The target is a PglD N-terminal domain-containing protein from Clostridium.

Target sequence: MKKIAIIGDSKTFHSYLLKIFKLTGVEAEFFTKYAVKNEKQYDYVIFESTSNIKDILINGSYCLINMDLINFKNNNNINIYGNLITYGLGGKNTVTVSSMEDNNSFVYCLQRDVNHNALGIIEPEEIPVNMTFGNDQELYAAMVGITISLIEGKDISFLSKGKKLTVLS

Starting binder: MNEEEIEKFVEEYVKHGQPLLSVEQNVYFKLLLSSDYSDEKEEKQLKIVRKAYKKYKKELEEEKQ

This is the structural model for those sequences.
């Protein structure tokens, strides 16, 4: 059972993330309120959206940050221990998506190395995904959900169902 | 972050048991936030990180006698 803290209020994000975990077999306990003074160690801390990050110790094995929605301009004193993974639609993120065709498919893109606790390094790759999405919140959830599933060593090849998409990354 | 700021940052992270990739990721993250990003600056900063990490990792191990 993985301990996952989610900082953000999007029910759409959470619901789609749970859908992905049900498909990939990630078992998780979710915490939607992050306690600044809580020394409890999370396996994953996900900064999906907030304007209230201040002078906090982030203590997790992995920290995932939505670079599109998180405003850091007012807080330069964040300590992030563990592995840091940025996600969003920008080309400099650790994780992004591309080739979003007709809301029925996309390509998950790992663009930079990620540590794997048991296997060393997860190297950049592009994974076609045949899943419907209705908005950016579901794409963000896909970025996070697939990333965590890969770190957890889950086989996600079934998500492609044999379709191939051109990857432009 | 200038070179001195990076070295201080690396020393703090080494003392907290952080692996090299975690330190590199954090320095890269700060560069992305600064609006002063370039491929050349990223490469320069990562070289500073790697050099400082080796230095402080060695110093920490010598202090654990």
């Amino acid at each position: 059972m993985k301990k996952i803290a989610i900082i953000g209020d999007s029910k759409t994000f959470h619901s789609y993330l749970l859908k992905i975990f049900k498909l990939t077999g990630v078992e998780a306990e979710f915490f939607t309120k992050y306690a600044v003074k809580n020394e409890k160690q999370y396996d994953y801390v996900i900064f999906e959206s907030t304007s209230n990050i201040k002078d906090i110790l982030i203590n997790g094995s992995y920290c995932l940050i939505n670079m599109d929605l998180i405003n850091f301009k007012n807080n330069n004193n964040i300590n992030i221990y563990g592995n840091l993974i940025t996600y969003g639609l920008g080309g400099k993120n650790t994780v992004t998506v591309s080739s979003m065709e007709d809301n029925n498919s996309f390509v998950y893109c790992l663009q930079r190395d990620v540590n794997h606790n048991a296997l060393g390094i997860i190297e950049p790759e592009e994974i076609p995904v045949n899943m419907t999405f209705g908005n950016d919140q579901e794409l963000y959830a896909a970025m996070v959900g697939i990333t965590i599933s890969l770190i957890e060593g889950k086989d996600i090849s079934f998500l492609s169902k044999g379709k191939k998409l051109t990857v432009l990354s | 972050m200038n070179e001195e700021e990076i070295e201080k940052f690396v020393e703090e992270y080494v003392k907290h048991g952080q692996p090299l990739l975690s330190v590199e990721q954090n320095v890269y993250f700060k560069l992305l936030l600064s609006s002063d990003y370039s491929d050349e600056k990223e490469e320069k900063q990562l070289k500073i990180v790697r050099k400082a990490y080796k230095k402080y990792k060695k110093e920490l191990e010598e202090e654990k006698q």

All structures and binding outcomes here are computed predictions, not measurements.

## Round 1: His16

Arginine goes in place of binder His16, which lies against target Tyr81 and hydrogen-bonds to it. The variant is predicted to perform like the working design, for now the starting binder, and is set aside. Arginine loses the bond but still touches Tyr81, and new contacts around target Asp113 may compensate.

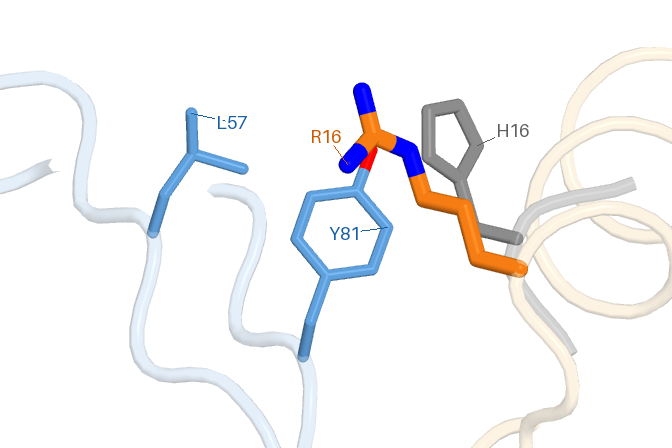
Arginine in place of His16 near target Leu57 and Tyr81, with old side chains gray, new ones orange and target residues blue. Each close-up shows one of several predicted models, with close polar atoms joined by dashes; some don't hold up in repeat predictions, and the text doesn't count them.

## Round 2: Asp36

Glutamate goes in place of Asp36, a binder loop residue with no lasting hold on the target. In the model this seems binding-neutral, and aspartate stays. Glutamate carries the same charge and finds no partner either.

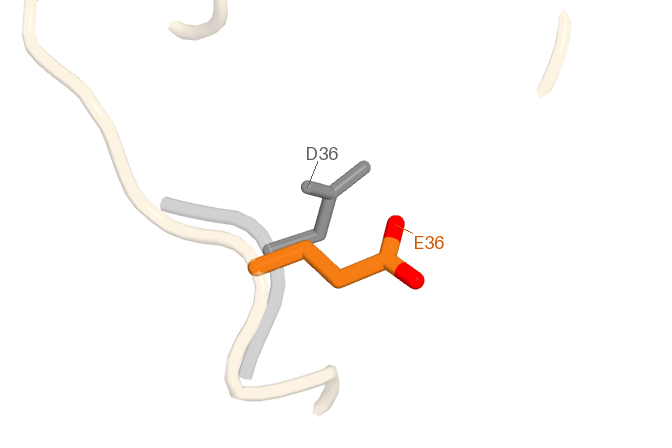
Glutamate in place of Asp36, with no target residue near enough to draw.

## Round 3: Lys30

Glutamate goes in place of Lys30, on the binder's second helix, which only grazes target Ile78. The predicted interaction loses strength against the working design, so lysine stays. Glutamate makes no stable contact. So small a change in contacts explains little, though the charge reversal may matter.

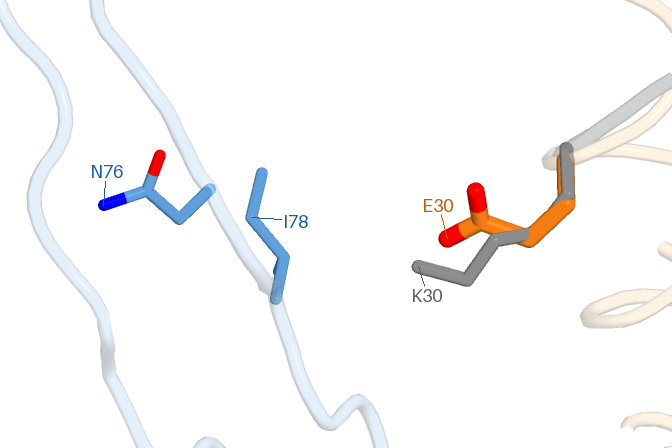
Glutamate in place of Lys30, near target Asn76 and Ile78.

## Round 4: Leu33

Tyrosine goes in place of binder Leu33, which rests against target Phe72. The variant is predicted to underperform the working design and is dropped. Its placement on the target is uncertain, but a large ring with a polar tip may fit poorly here.

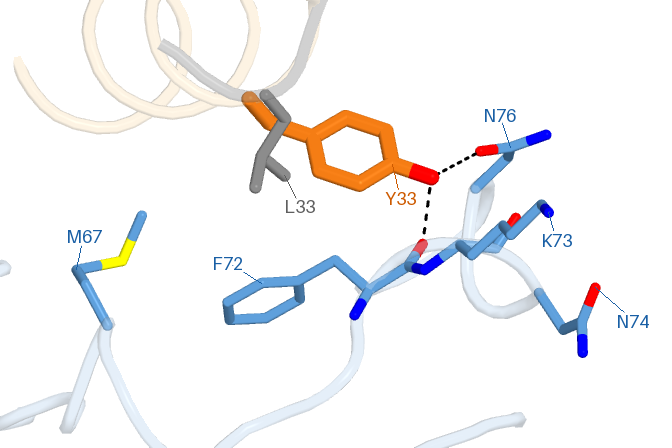
Tyrosine in place of Leu33, near target Met67, Phe72 and Asn76.

## Round 5: Gln18

Tryptophan goes in place of binder loop residue Gln18, which touches target Tyr81 and hydrogen-bonds to the Gly82 backbone. Modelled binding seems unchanged, and glutamine stays. Tryptophan covers both target residues without the bond, and binder Ser22 also loses its bond to Gly82. Wider contact from binder Leu21 may offset these losses.

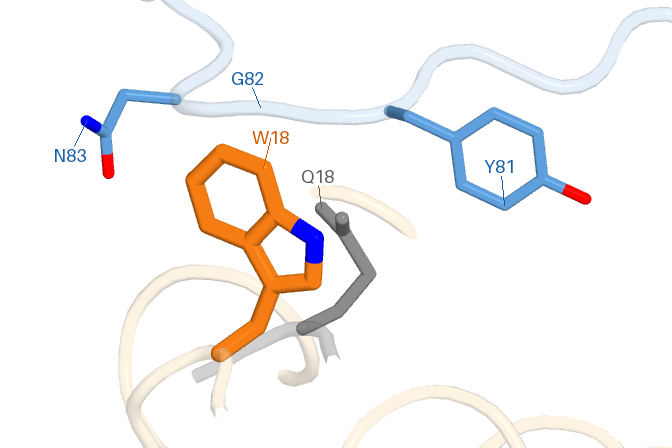
Tryptophan in place of Gln18, beside target Tyr81, Gly82 and Asn83.

## Round 6: Tyr13

Proline goes in place of Tyr13, on the binder's first helix, which lies against target Ile80 and Tyr81 and hydrogen-bonds to the Ile80 backbone. The interaction is predicted to keep its strength, and the working design stands. Proline gives up those contacts and usually strains a helix, so the structure does not explain this tolerance.

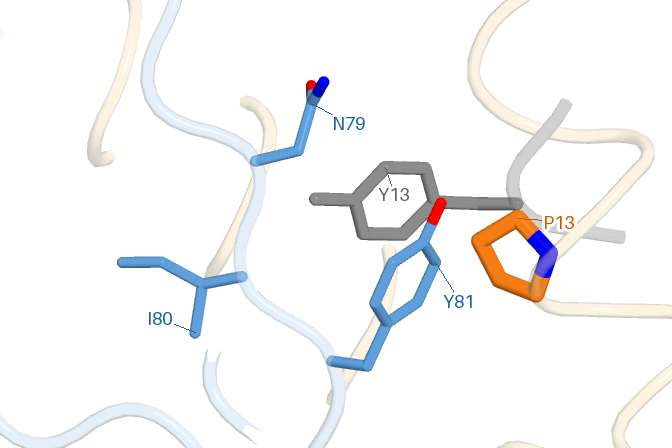
Proline in place of Tyr13, near target Asn79, Ile80 and Tyr81.

## Round 7: Asn26

Tryptophan goes in place of binder Asn26, which hydrogen-bonds to the backbone of target Ile80. The variant is predicted to fall far short of the working design and is discarded. No reliable binding arrangement emerges. The bulky ring probably cannot fit where a small amide meets the target's main chain.

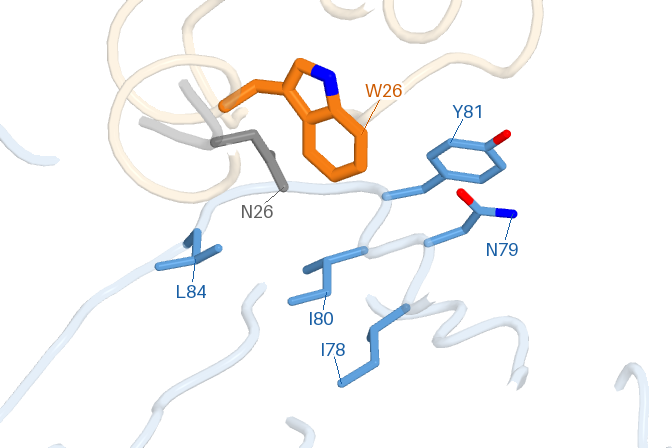
Tryptophan in place of Asn26, laid onto the earlier design's pose near target Ile78, Ile80 and Leu84.

## Round 8: Glu12

Aspartate goes in place of binder Glu12, which just brushes target Tyr81. This seems neutral for predicted binding, and glutamate stays. Aspartate hydrogen-bonds to Tyr81, but binder Tyr28 loses its bond to target Arg112, and the changes may cancel.

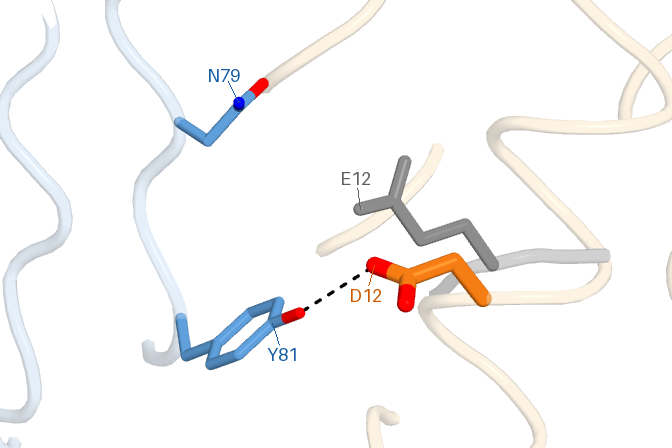
Aspartate in place of Glu12, near target Asn79 and Tyr81.

## Round 9: Gln18

Lysine goes in place of binder Gln18, the loop residue touching target Tyr81 and bonded to the Gly82 backbone. The computed interaction is weaker than the working design's, so glutamine stays. The complex cannot be modelled with certainty. Since tryptophan is tolerated without that bond, the added charge is a likelier cause than the bond's loss.

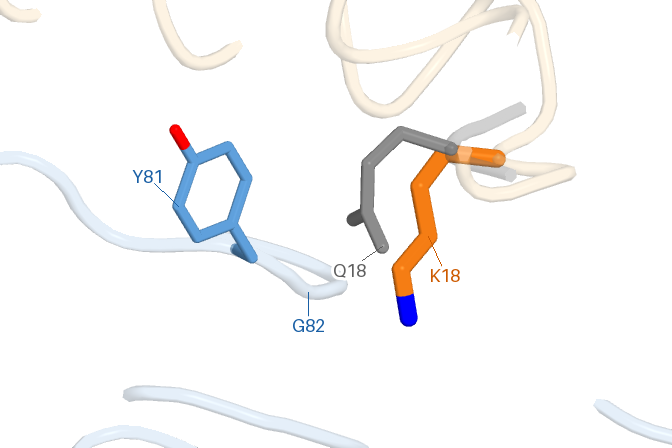
Lysine in place of Gln18, near target Tyr81 and Gly82.

## Round 10: Tyr28

Leucine goes in place of binder Tyr28, which leans on target Arg112 and hydrogen-bonds to both it and the Lys92 backbone. The variant is predicted to outperform the working design and takes its place. Leucine keeps only the packing against Arg112, while binder Leu21 reaches target Val114. A compact nonpolar group may suit the arginine's hydrocarbon stem better than a ring does.

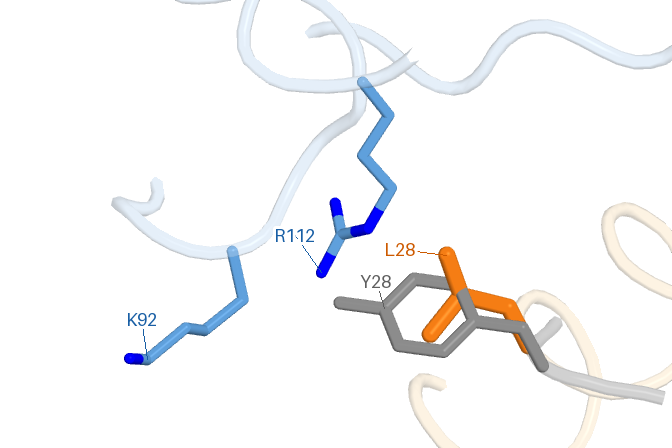
Leucine in place of Tyr28, beside target Lys92 and Arg112.

## Round 11: Leu28

Aspartate goes in place of the binder's new Leu28, which sits against target Arg112. In the model this seems to hurt binding badly, and leucine stays. Aspartate does form a salt bridge with Arg112, but that probably cannot repay the lost nonpolar contact and the cost of shielding a charge from water.

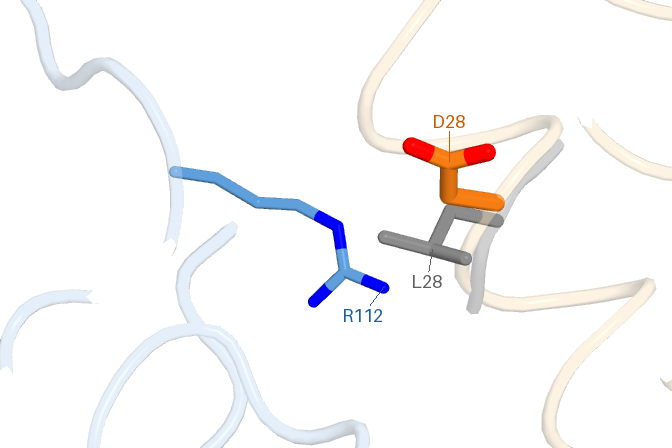
Aspartate in place of Leu28, beside target Arg112.

## Round 12: Gln25

Asparagine goes in place of binder Gln25, which lies along target Leu84 and hydrogen-bonds to its backbone. The predicted interaction loses strength, so the working design keeps glutamine. Asparagine retains the bond but not the packing, suggesting that glutamine's extra carbon matters.

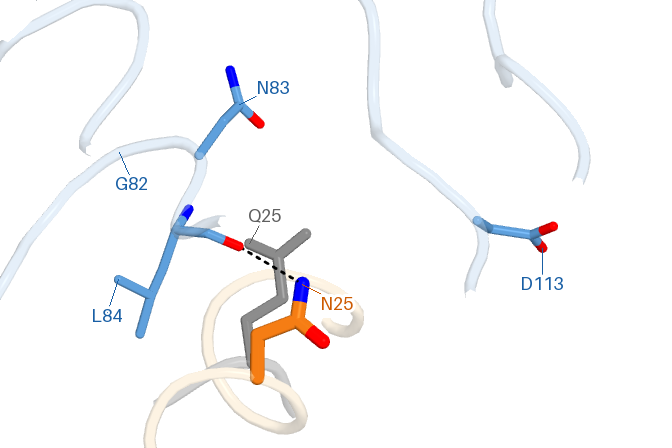
Asparagine in place of Gln25, near target Gly82, Leu84 and Asp113.

## Round 13: Tyr13

Phenylalanine goes in place of binder Tyr13, whose ring meets target Ile80 and Tyr81 while it bonds to the Ile80 backbone. The variant is predicted to outperform the working design and is carried forward. Without the hydroxyl, the ring also touches target Asn79. Binder Asn26 settles against Ile80 and binder Lys30 bonds to the target's Asn76 backbone, though binder His16 loses its bond to Tyr81. A closer fit along this loop may explain the gain.

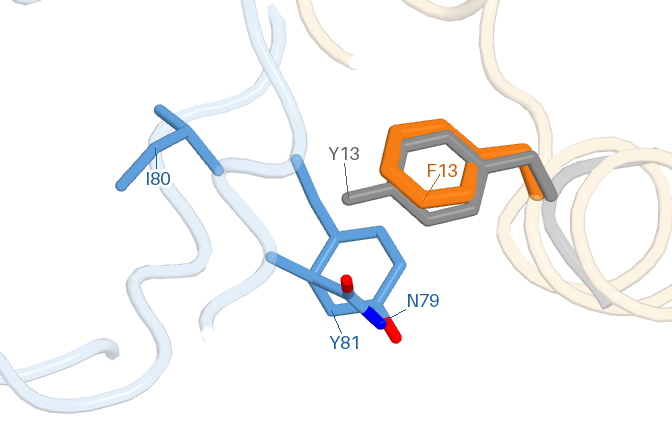
Phenylalanine in place of Tyr13, beside target Asn79, Ile80 and Tyr81.

## Round 14: His16

Arginine again goes in place of binder His16, which now touches target Tyr81 without a hydrogen bond. This time it seems to hurt predicted binding, and histidine stays. Arginine bonds to Tyr81, but binder Gln18 loses a bond to target Asn59, and binder Lys30 loses its bonds to target Asn76 and Asn79. The contrast with round 1 suggests that the effect depends on the surrounding residues.

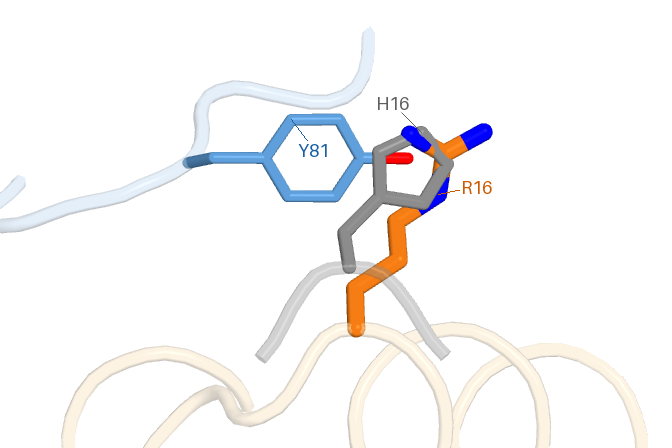
Arginine in place of His16, beside target Tyr81.

## Round 15: Phe29

Threonine goes in place of binder Phe29, which nestles among target Ile65, Met67, Leu84 and Thr86. The computed interaction is far weaker than the working design's, so phenylalanine stays. Threonine touches the others but no longer reaches Ile65, probably leaving this largely hydrophobic pocket underfilled.

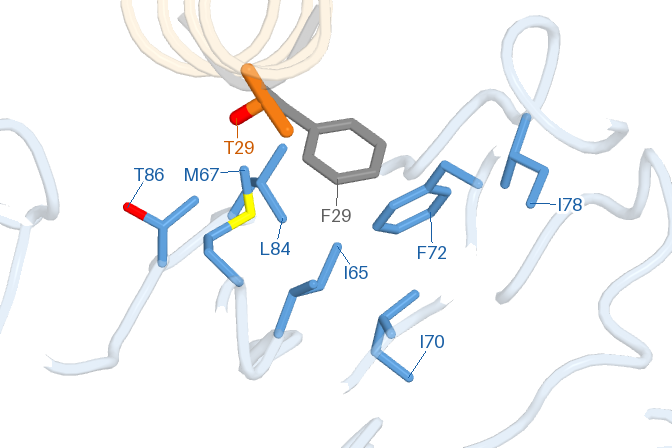
Threonine in place of Phe29, near target Ile65, Met67, Phe72, Leu84 and Thr86.

## Round 16: Leu33

Isoleucine goes in place of binder Leu33, now in contact with target Met67 and Phe72. The variant is predicted to outperform the working design and replaces it. Isoleucine keeps Phe72 and trades Met67 for Asn76. It matches leucine in size, so its earlier branch point probably suits this surface better.

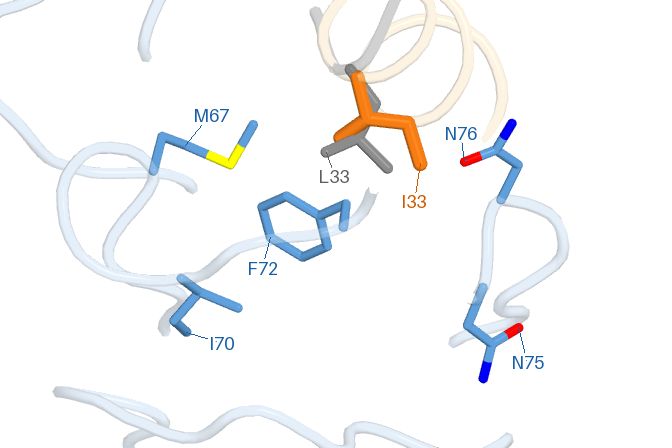
Isoleucine in place of Leu33, near target Met67, Phe72 and Asn76.

## Round 17: Tyr37

Glutamate goes in place of binder loop residue Tyr37, which lies against target Lys92. Modelled binding seems to suffer greatly, and tyrosine stays. Despite its complementary charge, glutamate makes no lasting contact, and binder Phe13 and Ile33 lose touch with target Ile80 and Asn76, respectively. The ring's cover over the lysine may help seat the whole binder.

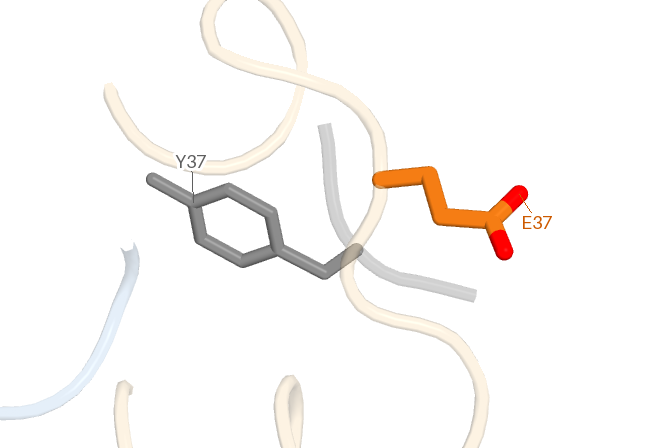
Glutamate in place of Tyr37, with the old binder laid onto the new pose and no target residue near enough to draw.

## What the predictions favor

The best design has phenylalanine in place of Tyr13, leucine in place of Tyr28 and isoleucine in place of Leu33. It is predicted to bind far better than the starting binder, with a confidently modelled interface.

Final binder: MNEEEIEKFVEEFVKHGQPLLSVEQNVLFKLLISSDYSDEKEEKQLKIVRKAYKKYKKELEEEKQ

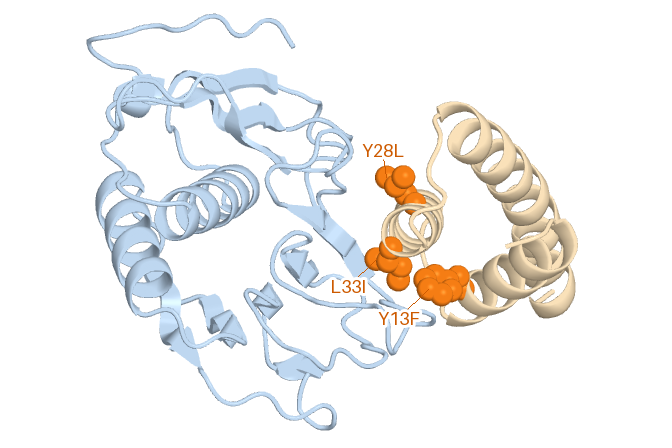
The final complex, with the target pale blue, the binder pale orange and the substituted side chains as orange spheres.

The predictions favor a well-fitted nonpolar core on the binder's second helix. Position 29 needs a large hydrophobic group such as phenylalanine for the pocket around target Ile65, Met67 and Leu84. Isoleucine suits position 33 by target Phe72, and leucine suits position 28 by target Arg112. Outside this helix, they favor phenylalanine at 13 against target Asn79 to Tyr81, and tyrosine at 37 against target Lys92.

Polar binder residues engage the target's backbone: Asn26 at Ile80, Gln25 at Leu84, Gln18 at Gly82 and Lys30 at Ile78. Binder Ser22 also bonds to Gly82, and binder Asp39 and Glu42 form salt bridges with target Lys92 and Arg112, but these three positions are untested.

The models argue against bulky rings at binder positions 26 and 33, shorter side chains at 25 and 29, lysine at 18, and arginine at 16 in the later design. They also disfavor acids at 28, 30 and 37, even where a positive target residue is close by.